Target, a phage gp6-like head-tail connector protein from Enterococcus: MNKEQANELATKELANFKKRMKIFGKSEDENLENILSASFMRINQLVGPYDANNDLNFIELVFERSRYAYNDSIEYFEGNFQSFILDYSLQNMIMDGD

Starting binder, a nanobody (VHH): QVQLQESGGGLVQPGGSLRLSCAASGSTSGIHLMGWYRQPPGKQREWVATILYGGLAAYADSVKGRFAISRDNAKNTVYLQMNDLKPEDTAVYYCNAQVGYSSSWGQGTQVTVSS

Modelled complex:
Amino acid sequence: MNKEQANELATKELANFKKRMKIFGKSEDENLENILSASFMRINQLVGPYDANNDLNFIELVFERSRYAYNDSIEYFEGNFQSFILDYSLQNMIMDGD
Amino acid sequence: QVQLQESGGGLVQPGGSLRLSCAASGSTSGIHLMGWYRQPPGKQREWVATILYGGLAAYADSVKGRFAISRDNAKNTVYLQMNDLKPEDTAVYYCNAQVGYSSSWGQGTQVTVSS
């Protein structure tokens, strides 16, 4: 996932993230989009590609990482979510028995 | 495209140890997981271990506690430390790397556990 793709996804999900965080108004929108875009890129690196058709788990990871970043706690995210990251990545593993 | 080269296989006695290496080259920046599979004589290929980009690892039940997977991101290399080897660990060991929706395989390295 490149930066342009991550920015497009961040803009698309901004309203949903603001609802989750109970953030009203538009004064923080640029900061929130930057946080979301960084989260999309990091989660893609950790677990592989985003699939918009069936990927509520990917979006959950993006939103939780973004919440940690917003609260100045980013250093704790990956440790606290290790089991989620591992389980999700294993479910999506491409296994070729042949 | 990613190219994978395994090394470190050989003949070892039961109870012995080997360390396998898998070096990745080519378009490696998109690799989000790497793993080891093995094909015992006359059997289908089976999963052994997987390591994620962040270092989290998972193992097949048959190797837990005996095998350890690790990753050196600077060298684009994954290792499999195999301890307390048993005759049933005899197989060709294959490295796999997943990039996006595709995966790449190495050519394999033979591990033989025999007295």

The site combines two helical patches of the target, Q45 to V47 and Q82 to L90, with the loops that follow them. The binder's CDR2 lies against the helices, CDR1 touches target V47, G48 and M93, and CDR3 reaches the loops around target P49 and I94. Both chains are numbered sequentially, without an antibody scheme. All structures and binding effects here are computed rather than measured. Each design makes substitutions in the incumbent, the best binder so far, and is compared with it.

S102R, in CDR3, is predicted to be tolerated. Serine only grazes target I94, and the longer, charged arginine does no more. The starting binder remains the incumbent.

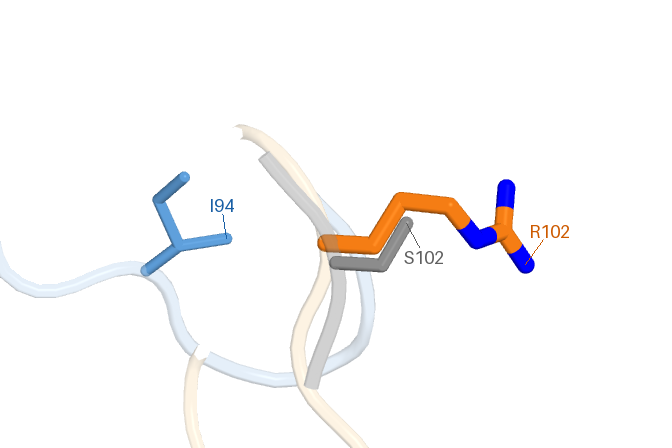
S102R beside target I94, with the old side chain in gray, the new one in orange and target residues in blue. Only one of the repeated predictions is pictured each time, with dashes for its possible hydrogen bonds; only those that persist from model to model count as bonds in the text.

H32F, L56S and G100E together bring a large predicted loss and are dropped. The complex cannot be placed reliably, so only the old contacts offer clues. H32 rests on target V47 and G48, L56 covers target Q82, I85 and L86, and G100 skirts target P49 and I94. Serine would probably leave that largely hydrophobic helical patch bare, though any of the substitutions could be responsible.

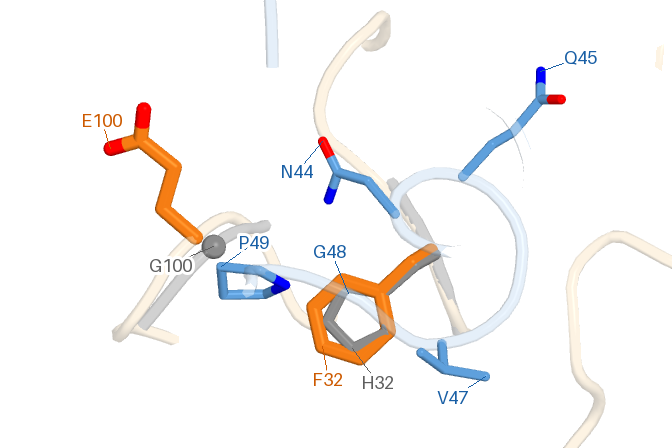
H32F and G100E overlaid on the incumbent's pose, near target V47, G48 and P49.

With S103T, predicted binding is essentially unchanged. Threonine keeps the hydroxyl and adds a methyl group, turning a glancing contact with target I94 into packing. That is not enough to displace the incumbent.

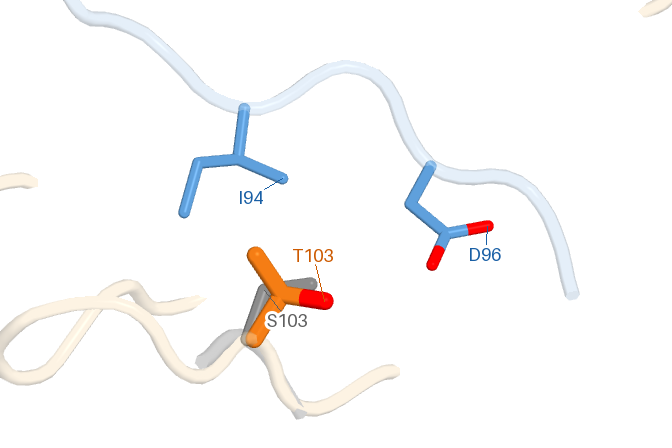
S103T with target I94 and D96.

N96W is predicted to be advantageous and becomes the incumbent. At this CDR3 position asparagine makes no lasting contact, whereas tryptophan packs against target M93 and I94 and hydrogen bonds to the I94 backbone. Its large ring and NH donor seem well suited to a loop offering both greasy side chains and exposed backbone. Binder S103 and W105 also gain hydrogen bonds to the backbone of target I94 and M95, respectively, although binder W47 loses its packing on M93.

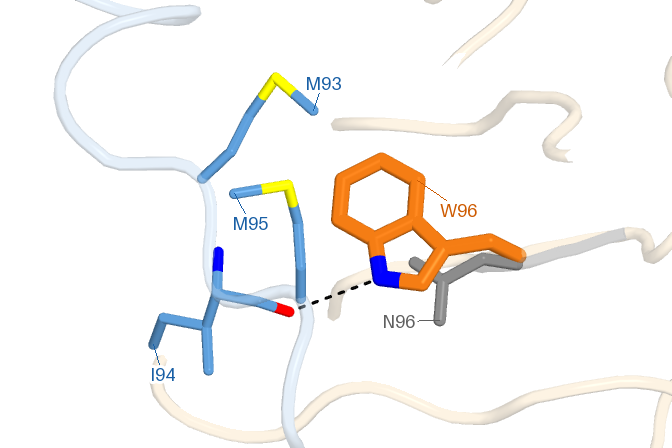
N96W with target M93, I94 and M95.

The design combining L52F, A57V and G100A is predicted to bind far worse, with no dependable pose, and is set aside. In the incumbent, L52 fits against target I85, L86 and S89, while A57 and G100 lie at the fringe. An aromatic ring may crowd the helix, or alanine may restrict a bend that glycine allows in CDR3.

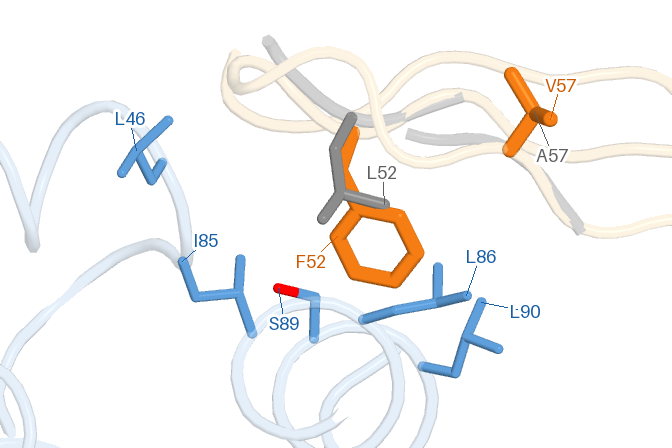
L52F and A57V overlaid on the incumbent's pose, near target I85, L86 and S89.

Predicted binding is also much weaker with L33Y, L52I and S102P, which are not kept. No arrangement of the complex is trustworthy. Tyrosine adds bulk where L33 meets target M93, isoleucine moves the branch of the side chain facing target I85, L86 and S89, and proline constrains CDR3. Their effects cannot be separated.

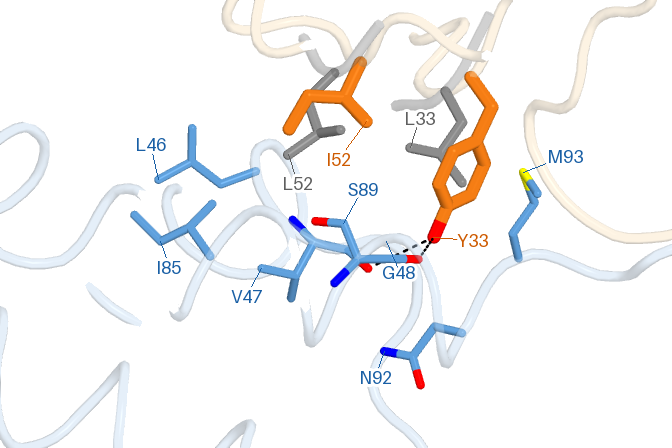
L33Y and L52I with target I85, S89 and M93.

G54I, in CDR2, makes no appreciable difference to predicted binding. Isoleucine packs against target L46, which glycine hardly reaches, but binder Y53 loses its hydrogen bond to target Q45 and binder L56 its packing on target I85. The new contact appears to be paid for by its neighbours, and the incumbent stands.

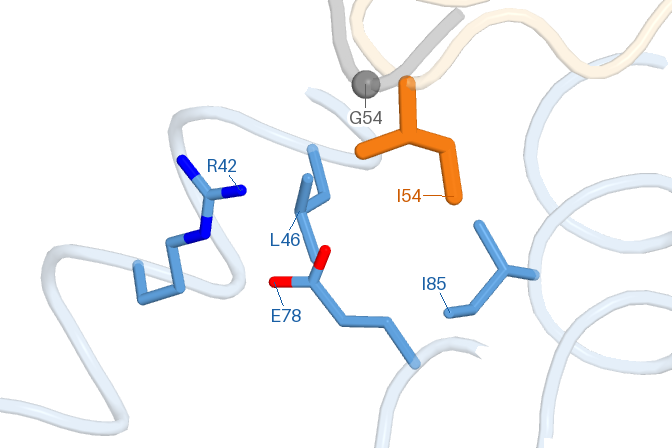
G54I with target R42, L46 and I85.

L33T, Q98M and Y101H give a predicted loss and go no further. The shorter T33 no longer packs on target M93. Q98 hydrogen bonds to the backbone of target N92 and I94, whereas methionine lacks the amide and only brushes M93. H101 packs on target P49 and D51 but gives up tyrosine's contact with I94 and its bond to the Y50 backbone. Binder W96 and W105 lose their bonds to the target backbone too, suggesting a general loosening along the loop.

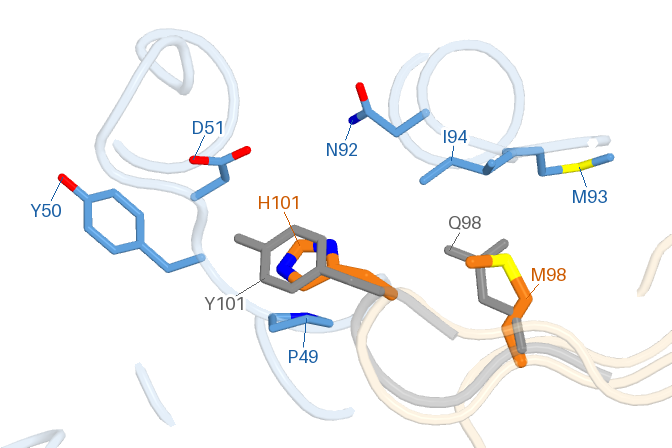
Y101H and Q98M with target P49, Y50, D51, N92, M93 and I94.

Pairing V99A with S103T yields a predicted gain, and both enter the incumbent. Neither valine nor alanine at 99 holds a contact with the target. T103 packs on target I94 and G97 and bonds to the G97 backbone, where serine bonded to that of I94, while binder Y101 loses its bond to the target Y50 backbone. Since S103T alone was neutral in the starting binder, the benefit may depend on W96, on A99 or on both.

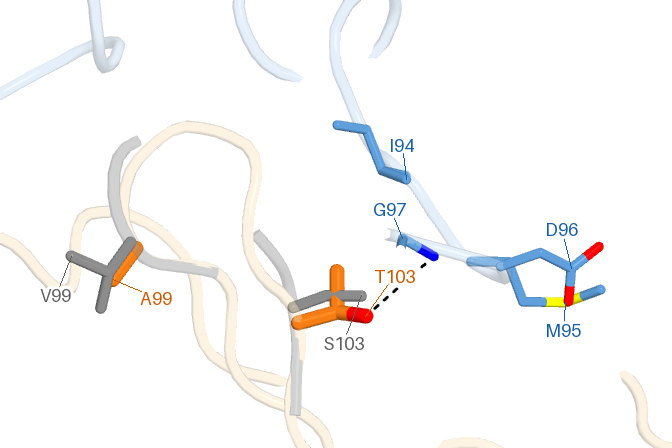
S103T and V99A with target I94 through G97.

The design carrying L33M, A57R and S102R is predicted to bind better and takes over as the incumbent. Flexible methionine keeps leucine's contact with target M93 and extends to S89. Like the residues they replace, R57 and R102 only skim target L86 and D98, respectively, and binder Y101 stops packing on target I94. The wider reach of M33 is a plausible explanation, but the arginines might help through attraction to an acidic target, and no substitution is isolated here.

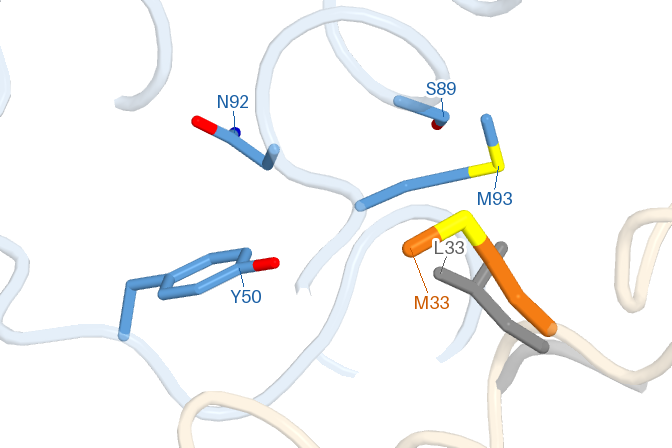
L33M with target S89, N92 and M93.

W96F with G100W is predicted to be severely damaging, leaving the pose uncertain and the incumbent in place. Phenylalanine is still aromatic but has no ring NH to bond to the target I94 backbone. At 100, tryptophan adds great bulk where glycine lies close to target P49, Y50 and I94. Either could upset CDR3.

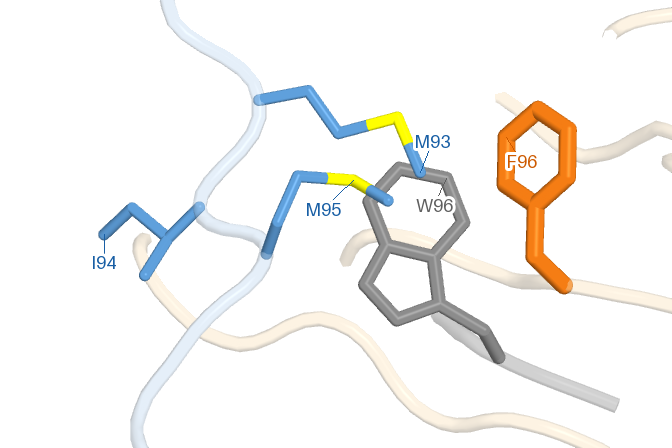
W96F with target M93, I94 and M95.

A large predicted loss follows L52R, L56F and R102S, so they are discarded. Without a reliable pose, the likeliest explanation lies in CDR2, where both leucines pack on target I85 and L86. Arginine brings charge to that nonpolar surface, and phenylalanine changes the fit. R102S is less suspect, since the reverse exchange was neutral earlier.

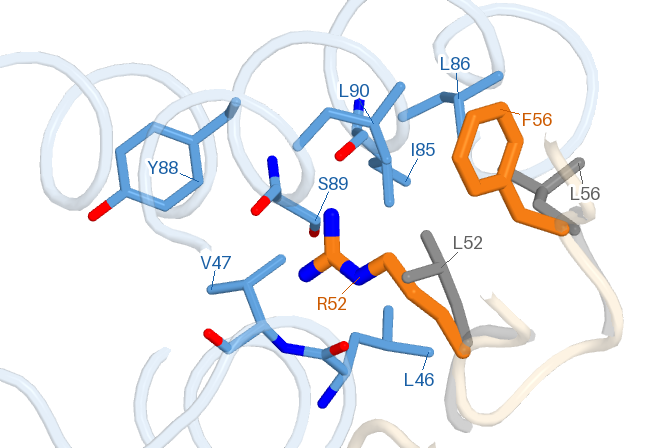
L56F and L52R overlaid on the incumbent's pose, near target I85, L86 and S89.

With H32V, Y53H and L56T, predicted binding is far weaker, no convincing pose emerges, and the incumbent stays. H32 by now bonds to the target V47 backbone and packs on V47, G48 and Y50, and valine's side chain cannot form such a bond. Histidine may be too short to copy the bond from Y53 to target Q45, and threonine offers less nonpolar surface than L56.

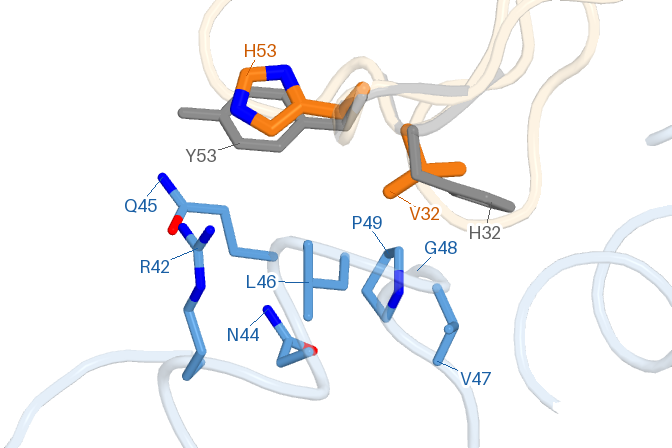
H32V and Y53H overlaid on the incumbent's pose, near target Q45, V47 and G48.

T103F is predicted to bind worse and is not adopted. Threonine hydrogen bonds to the backbone of target M95 and G97 and packs on I94 and G97, but phenylalanine retains only the I94 packing. Binder Y101 also loses its backbone pairing with target D98, and W105 its bond to the M95 backbone. This lone substitution suggests that a small hydroxyl-bearing residue helps hold the target loop against CDR3.

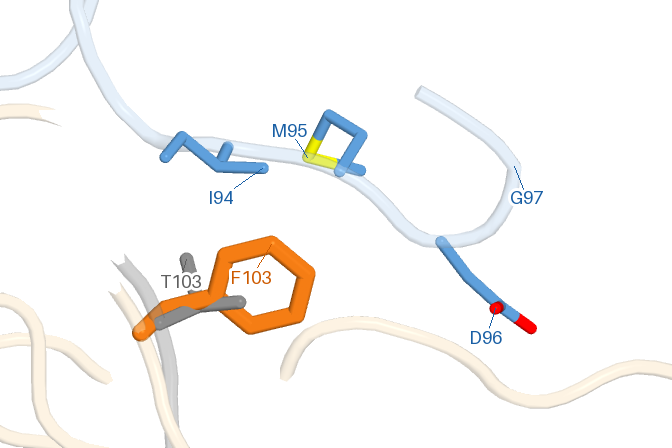
T103F with target I94 through G97.

R57K and T103L produce a large predicted loss and are left behind. Lysine preserves arginine's charge and its faint contact with target L86. Leucine, like phenylalanine, packs only on target I94 and forfeits threonine's hydrogen bonds. Binder W96, Y101 and W105 lose their bonds to the target backbone as well, which points toward position 103 without clearing R57K.

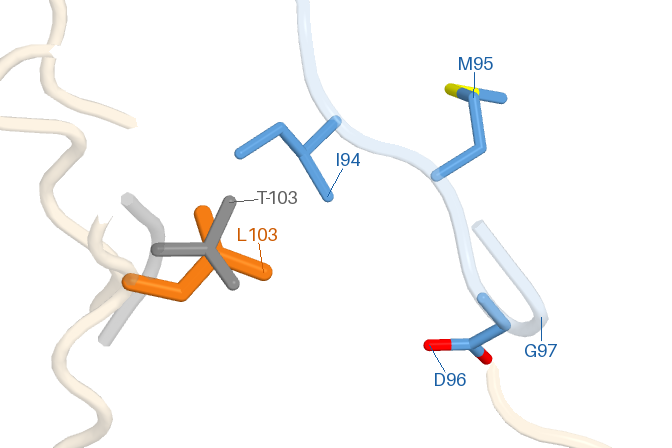
T103L with target I94 through G97.

The combination of G30A, Y101W and T103V is predicted to be damaging and is not retained. A30 loses glycine's marginal contact with target P49. W101 packs on P49 instead of target Y50 and lacks the backbone pairing with D98. Valine has nearly threonine's shape, yet keeps only the packing on target I94. This again suggests that the hydroxyl matters, although the other substitutions may share in the loss.

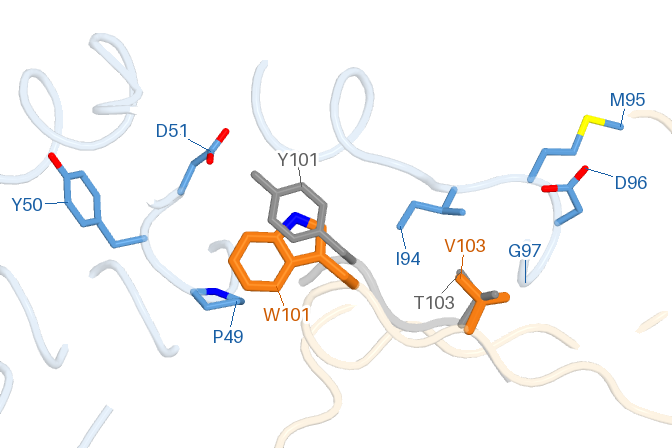
T103V and Y101W with target P49, Y50 and I94 through G97.

The best design overall carries L33M, A57R, N96W, V99A, S102R and S103T. It is predicted to bind far better than the starting nanobody, with a confidently modelled interface.

Its sequence is: QVQLQESGGGLVQPGGSLRLSCAASGSTSGIHMMGWYRQPPGKQREWVATILYGGLRAYADSVKGRFAISRDNAKNTVYLQMNDLKPEDTAVYYCWAQAGYRTSWGQGTQVTVSS

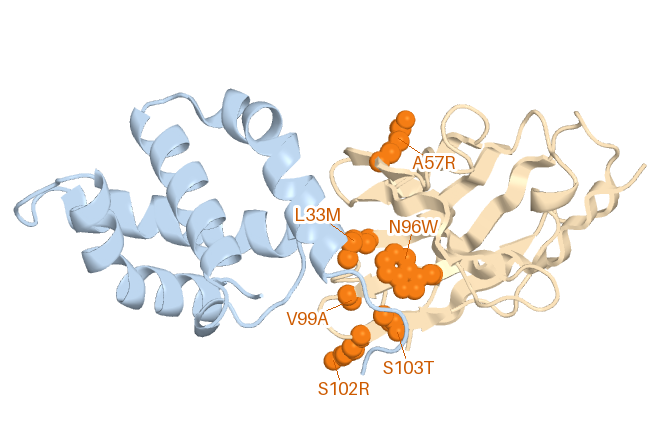
The final complex, with the target in pale blue, the binder in pale orange and side chains that differ from the start as orange spheres.

Against this target, the predictions favor a binder that both packs on and hydrogen bonds to the stretch from target N92 to D98. That means tryptophan at binder 96, an amide such as glutamine at 98 and a small hydroxyl-bearing residue, preferably threonine, at 103, supported by Y101 and W105. Target M93 and M95 suit nonpolar cover, supplied by binder M33 and the framework. On the helices, the predictions favor leucines at binder 52 and 56 against target I85 and L86, with H32 and Y53 bonding to the target V47 backbone and Q45.

The changes to avoid are purely hydrophobic replacements for T103 and added bulk that displaces neighbouring contacts. Replacing L52, L56 or G100 also looks risky, though those substitutions were only evaluated alongside others.